The surface this binder covers lies on a putative ribosomal RNA large subunit methyltransferase H from Archaea. It is made of helices and their flanking loops, with a hydrophobic middle bordered by polar and charged side chains. The binder is a helical miniprotein of 67 residues.

Target sequence: MSKVPLLLPQTMGRVSVHLHGRPKGLGTKDLIDSYAKRISSSGIGIEIHSDKTSPSEYEEKIESKSGNLMLLDESGKQFTSLQLAELLSEASVSGDSLIFAVGPVDGFSEEFKHRHSMISISKMTLTHEMASAILFEQLYRASEINKGSSYHRA

Starting binder: QEGLSPSMKQLIASIDRMAEHAGTIKELKARISFFQAYLEHAPKEKALAERLKANIKSLKKRLKAAQ

The predicted pose of the binder on its target:
């Protein structure tokens, strides 16, 4: 009995993005869906938690996932396109999951932020839905860097 | 040009790519709506607001040409 090489790619690490609440804004929902389709072809999963889930329950759920959790927060570390692409590449190779999480409308609790890595897409406060859209675009850009496509020009 | 933080430059680049890589009528409409909604939140940075407006104008021209 022999191993099939395709099983190794299927067992490689996974990248996922978690949202609290389904996007509702006109244009924002469609934009997020558009980029969600693009990043899904690169193996990035999306999990949208009910906005009826309390902020603390949301934090518990995402923290319980196996993998490297990175919170989206304005105070987090800013990543260049190459650094973000490296994070995605490392997850592919290592088999460990990489989890990005967008906070509830009012953000993550201070206690939660102190025990997890944080990434920033802007020092400015963005709406929850705007932050999600920008994150998805930047993840798509990072995945395209890893493929060597012309989408990224930075 | 120094005047924009690295994080603001990166945000603007994302906005520009969203507009540049819209190909279908549905995609053009979605980006126009998204950028318009963002302007309604009155972003603090003038450069970001100006970029959003410029992209909306460009996208509307492309949408009209495609219809």

Every structure and every effect on binding described here is computed, not measured.

At the start, the binder's Leu11, Met18 and Phe34 lie against the nonpolar middle, which includes the target's Leu31, Met130, Ala133 and Ile134. Around them, the binder's Ser14 hydrogen-bonds to the target's Glu137 and Gln138, and its Glu27 forms a salt bridge with the target's Arg38. Each design mutates the best binder so far, the incumbent, and is compared with it.

Introducing S33K into the binder is predicted to keep its affinity about the same. In the binder's second helix, Ser33 rests against the target's Leu26, whereas lysine reaches the neighbouring Gly27. One loop contact replaces another, the new charge finds no partner, and the starting binder remains the incumbent.

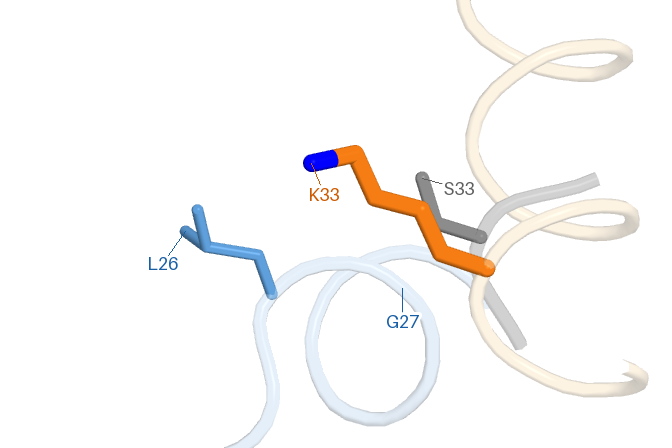
S33K beside the target's Leu26 and Gly27, with the old side chain in gray, the new one in orange and target residues in blue. The close-ups each come from a single predicted structure, whose polar contacts are dashed; the text goes by what most predictions agree on, which may be fewer bonds.

Per the model, binding after S7N/A30K moves downward. In the first helix, Asn7 keeps serine's contact with the target's Gln78 and adds a hydrogen bond to the backbone of Ser122. In the second, Lys30 turns alanine's contact with the target's Asp30 into a salt bridge. Although the binder's His41 leaves the target's Thr127, the contacts do not readily explain the decline. Both mutations are dropped.

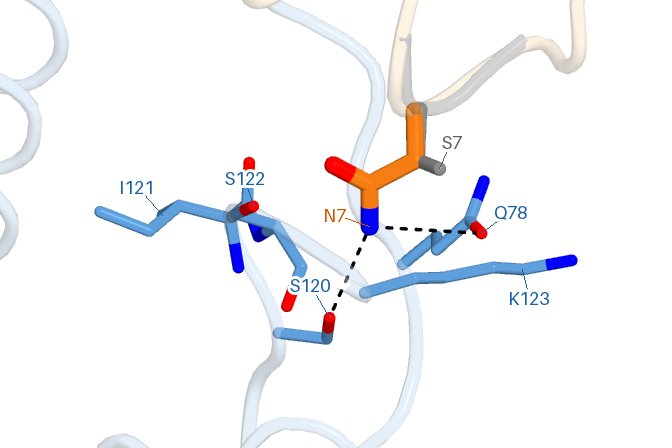
S7N with the target's Gln78 and Ser120 through Lys123.

With A30G, the predicted association seems to hold. Glycine lacks the methyl group that meets the target's Asp30, and only grazes that residue and Gly27. The methyl group apparently contributes little, and the incumbent stands.

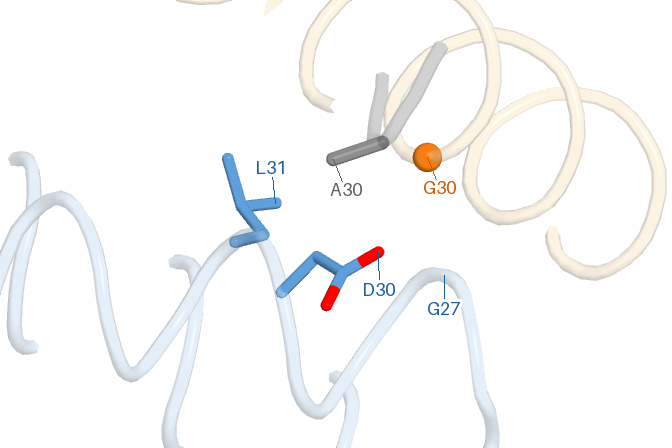
A30G near the target's Gly27, Asp30 and Leu31.

The computed affinity conferred by I15M/A30Y trails that of the incumbent by a wide margin. Before, the binder's Ile15 brushes the target's Ile134 and its Ala30 meets Asp30. Now the binder sits differently, and neither new side chain keeps a steady contact. Tyrosine may be too bulky here, or methionine may disturb the first helix's packing; the pair cannot tell us which, and is discarded.

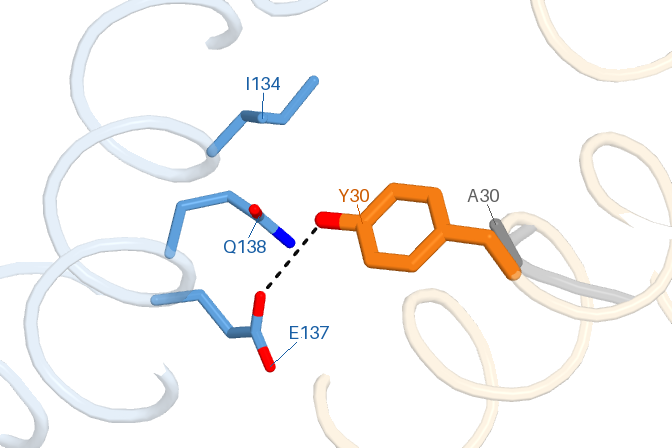
A30Y, with the old binder laid onto the new pose and the target's Ile134, Glu137 and Gln138 drawn.

With H21M/Y38L in place, predicted binding rises. His21, in the loop after the binder's first helix, makes a backbone hydrogen bond to the target's Arg38 and leans on Tyr151; methionine only skims Tyr35, Arg38 and Tyr140. In the second helix, leucine likewise touches the target's Leu126 and Met130 more lightly than tyrosine does.

The benefit may lie with the neighbours. The binder's Phe34 now reaches the target's Ile134, and His41 trades its Thr127 contact for a hydrogen bond to the backbone of Thr125. Perhaps the smaller leucine lets the helix settle, though neither mutation can be credited alone. This design becomes the incumbent.

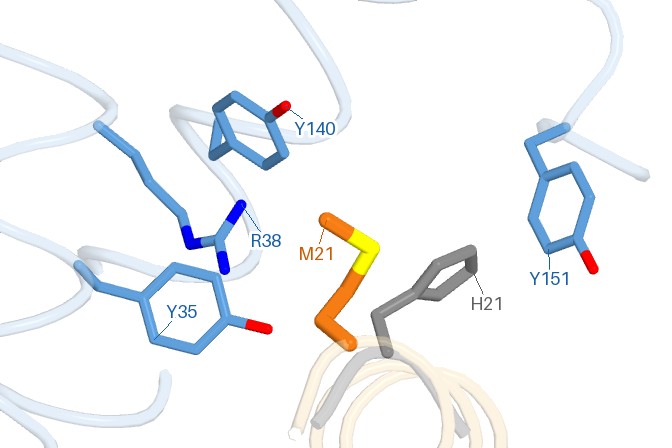
H21M among the target's Tyr35, Arg38, Tyr140 and Tyr151.

Under M21R/A30S, the modelled interface becomes neither stronger nor weaker. Arginine engages the target's Tyr35, Tyr140 and Tyr151 more fully than methionine and hydrogen-bonds to Tyr140, but it also brings positive charge close to the target's Arg38. These effects may cancel. Ser30, still small, keeps alanine's contact with the target's Asp30 while losing Gly27. Neither mutation is kept.

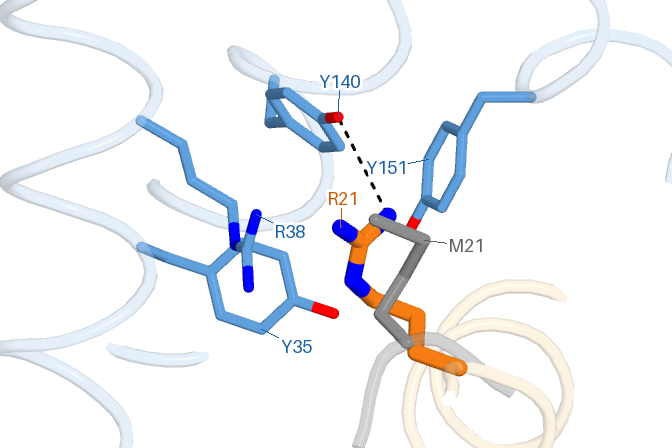
M21R among the target's Tyr35, Arg38, Tyr140 and Tyr151.

Introducing S14G/F34L lowers the predicted affinity sharply. Glycine has no hydroxyl to offer the target's Glu137 and Gln138, and it tends to loosen a helix. The ring of the binder's Phe34 spans the target's Thr28, Leu31, Met130, Ala133 and Ile134, whereas leucine reaches only Gly27 and Leu31. Central hydrogen bonds and hydrophobic packing vanish together, so either loss could be responsible. The incumbent stays.

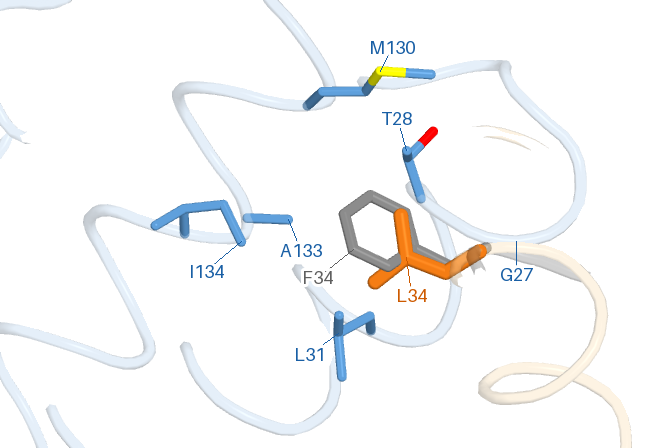
F34L with the target's Gly27, Thr28, Leu31, Met130, Ala133 and Ile134.

Per the model, binding after R31N moves neither up nor down. Arg31, in the binder's second helix, lies along the target's Leu31 and near the like charge of Arg38. Asparagine removes that repulsion but gives up most of the packing, plausibly an even trade. Arginine is retained.

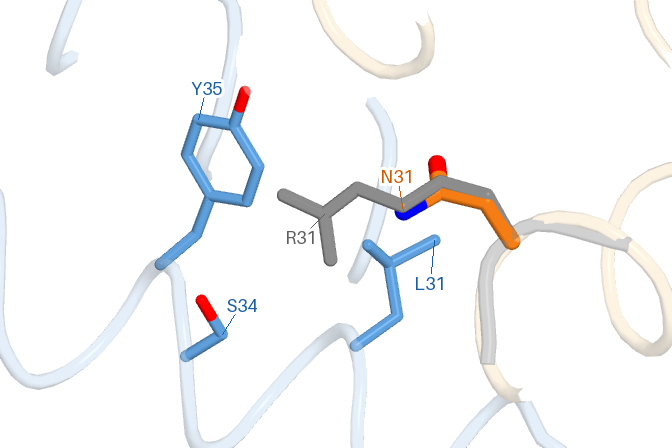
R31N near the target's Leu31, Ser34 and Tyr35.

With M18H, the predicted association seems to deteriorate severely. From the first helix, Met18 nestles among the target's Leu31, Tyr35, Ala133, Ile134 and Glu137. With histidine, no reliable placement of the binder emerges, so there are no new contacts to read. A rigid, polar ring probably suits this largely hydrophobic site much less well than a flexible, nonpolar chain. Methionine stays.

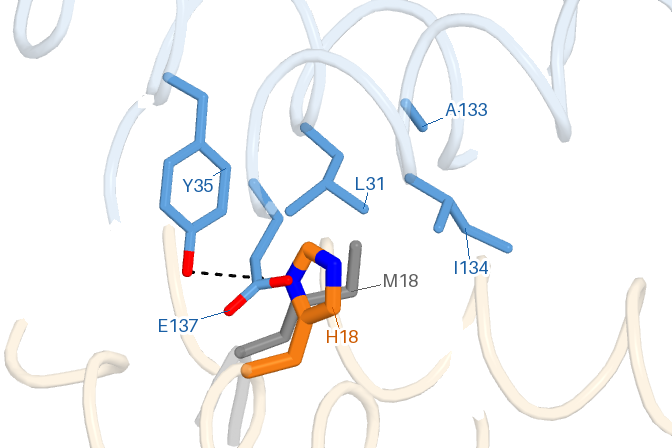
M18H with the target's Leu31, Tyr35, Ala133, Ile134 and Glu137.

The modelled affinity conferred by E27H/A30H falls far short of the incumbent's, and again the binder's position is uncertain. The first mutation removes the carboxylate that pairs with the target's Arg38. The second puts a ring where alanine fits against the target's Gly27 and Asp30. Lost charge pairing and crowding are both plausible causes, and the pair is set aside.

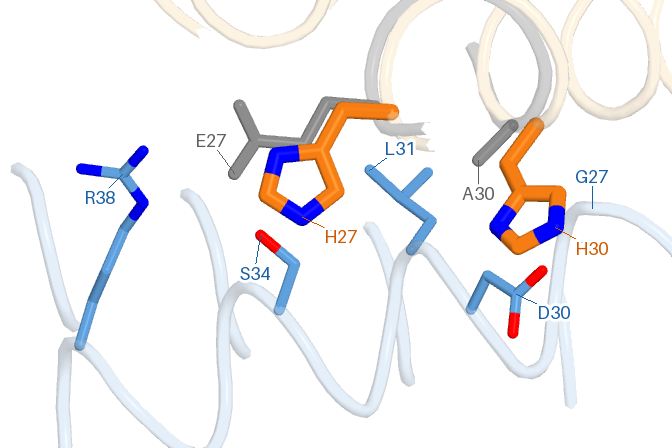
E27H/A30H laid onto the earlier design's pose, with the target's Gly27, Asp30, Leu31, Ser34 and Arg38.

With Q10T in place, computed binding stays level. Gln10, in the binder's first helix, hydrogen-bonds to the backbone of the target's Phe79 and touches Thr80; the shorter threonine rests against Gln138 instead. That hydrogen bond appears dispensable, although gains elsewhere, including a salt bridge from the binder's Arg31 to the target's Asp30, may compensate. The incumbent is unchanged.

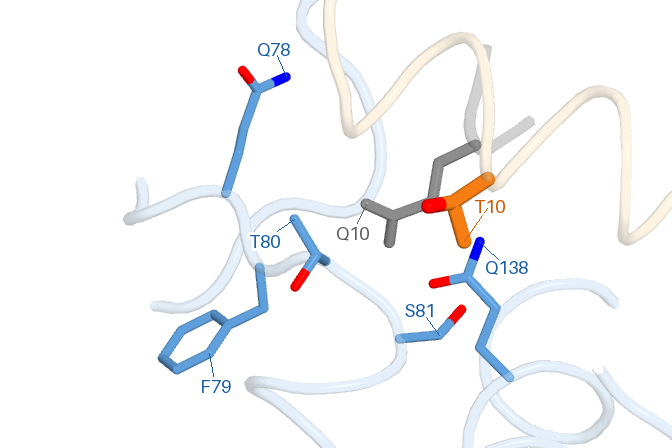
Q10T with the target's Gln78 through Ser81 and Gln138.

Under A37G/H41K, the interface is expected to be about as strong as before. Late in the second helix, alanine and glycine alike make only glancing contact with the target's Met130. Lys41 preserves histidine's packing against Met130 but loses the hydrogen bond to Thr125, suggesting that this bond is not essential either. Neither mutation is carried forward.

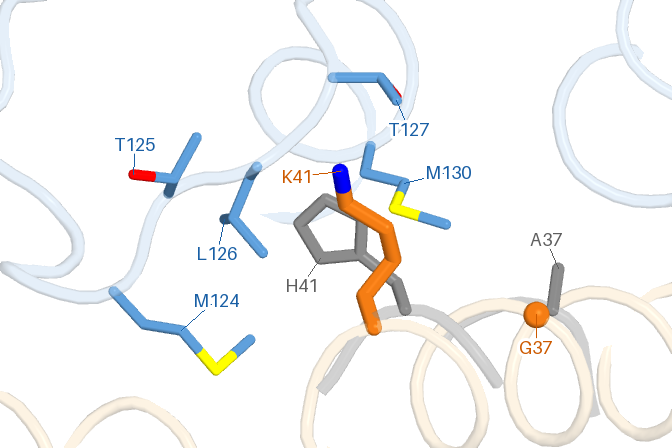
A37G/H41K beside the target's Met124 through Thr127 and Met130.

Introducing S33K, this time into the binder carrying H21M/Y38L, raises its predicted affinity. Serine only skirts the target's Leu26 and Gly27, but lysine now forms a salt bridge with Asp30. The binder's Phe34 also gains a backbone-to-backbone hydrogen bond with the target's Gly27, and its Glu27 bonds to the target's Ser34.

The same mutation is neutral in the starting binder, so the intervening changes probably position the helix for lysine to find its partner. A mutation's value can depend on its background. This design becomes the incumbent.

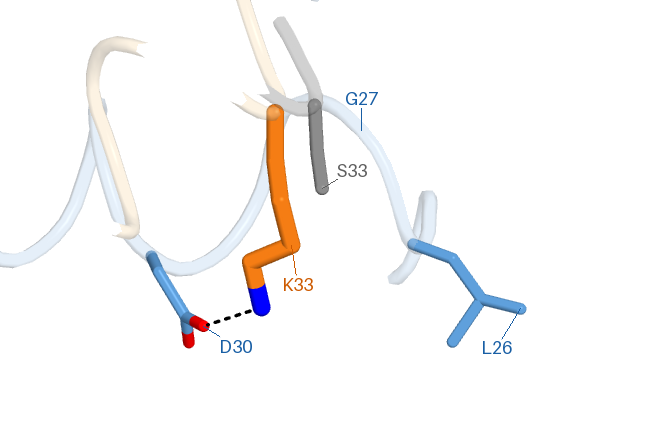
S33K with the target's Leu26, Gly27 and Asp30.

Per the model, Q10R moves binding downward. In this incumbent, Gln10 hydrogen-bonds to the target's Gln78 and the backbone of Phe79. Arginine keeps the Phe79 bond, exchanges Gln78 for the backbone of Ser120, and lies along Phe79 and Thr80. Elsewhere, the binder's Met21 loses the target's Tyr35, and its Glu27 loses Ser34. Since the shorter threonine is tolerated, arginine's length may be nudging the binder out of place. Glutamine is retained.

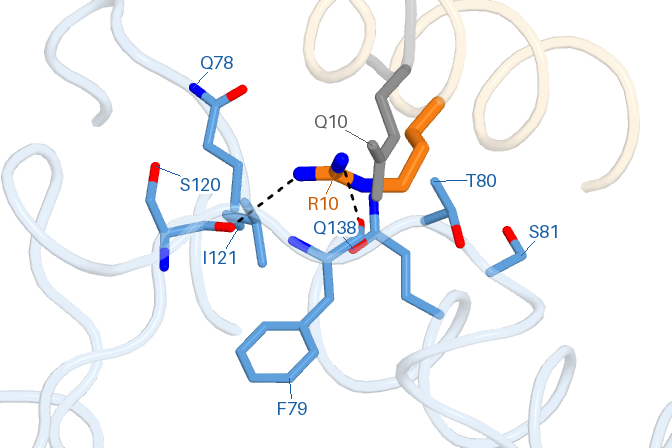
Q10R with the target's Gln78 through Ser81, Ser120, Ile121 and Gln138.

With R17M/M18F, the modelled association seems to deteriorate greatly. Arg17, in the first helix, forms a salt bridge with the target's Glu137 and lies against Tyr151 and the like-charged Arg141; methionine keeps only Tyr151. Phe18 touches the same target residues as Met18, yet the binder's Glu27 loses both Ser34 and Arg38. The lost salt bridges may be costly, and the bulky ring may displace the binder, but the two mutations cannot be separated. Both are dropped.

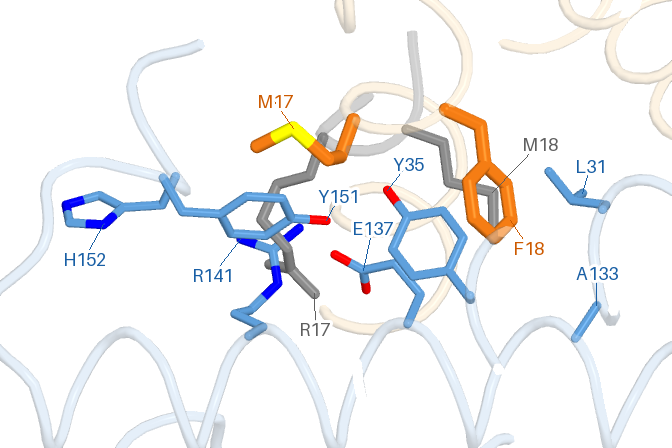
R17M/M18F with the target's Leu31, Tyr35, Ala133, Glu137, Arg141 and Tyr151.

The predicted affinity conferred by S7H roughly equals that of the incumbent. Ser7 hydrogen-bonds to the backbone of the target's Lys123. Histidine bonds to Ser120 instead and spreads across Gln78, Ser122 and Lys123. Extra contact at this edge of the interface apparently buys little, and serine stays.

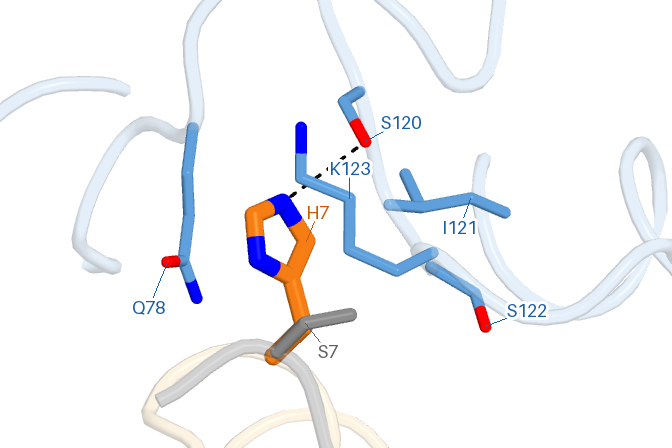
S7H with the target's Gln78 and Ser120 through Lys123.

With M8L/L38Y in place, computed binding falls. In the first helix, Leu8 meets the target's Met124 more firmly than methionine does, while the restored Tyr38 presses on the target's Leu126 and Met130. However, the binder's Lys33 loses its salt bridge to the target's Asp30, and Phe34 its backbone bond to Gly27. This fits the idea that tyrosine holds the second helix in a less favorable position, though M8L may contribute. The incumbent stands.

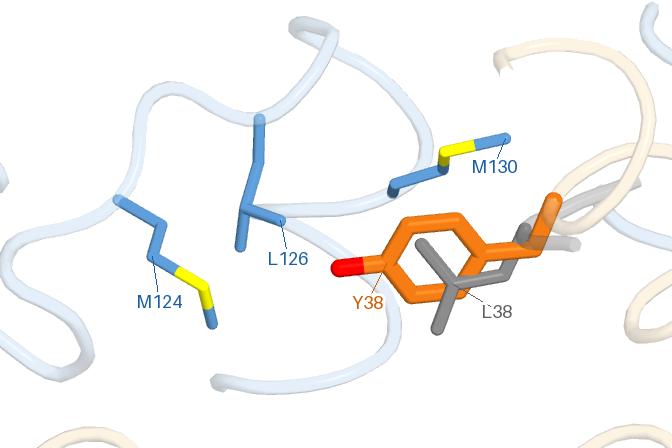
L38Y against the target's Met124, Leu126 and Met130.

The best design overall carries H21M/S33K/Y38L. It is predicted to bind far better than the starting binder, with a confidently modelled interface.

Final binder: QEGLSPSMKQLIASIDRMAEMAGTIKELKARIKFFQALLEHAPKEKALAERLKANIKSLKKRLKAAQ

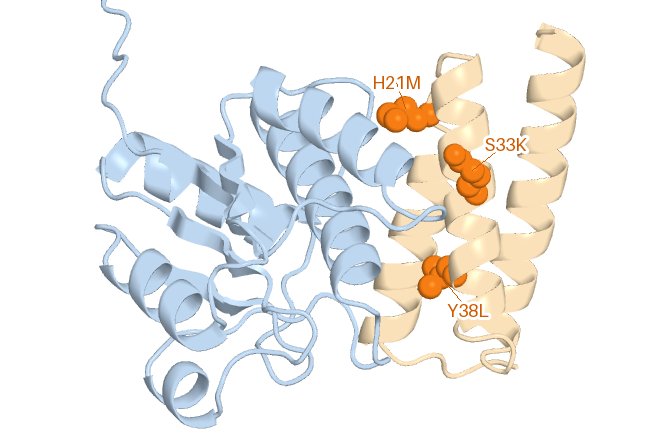
The whole final complex, with the target in pale blue, the binder in pale orange and the side chains that differ from the start as orange spheres.

For this target, the predictions favor a hydrophobic centre: flexible methionine at binder position 18 and phenylalanine at 34, covering the target's Leu31, Ile134 and their neighbours. Around it they favor matched polar partners, with the binder's Ser14 facing Glu137 and Gln138, Arg17 facing Glu137, Glu27 facing Arg38, and Lys33 facing Asp30. They also favor Met21 together with Leu38, the background in which Lys33 helps. Only Met18 and Lys33 among these are tested by single mutations; the rest are inferred from pairs.

Binder positions 7, 31, 37 and 41 tolerate some change, and position 10 accepts glutamine or threonine. The predictions argue against arginine at 10 and histidine at 18 and, less certainly, against phenylalanine at 18, tyrosine at 38 and large side chains at 30, where alanine, glycine or serine will do. Above all, they disfavor new local contacts that come at the expense of the central packing and the salt bridges around it.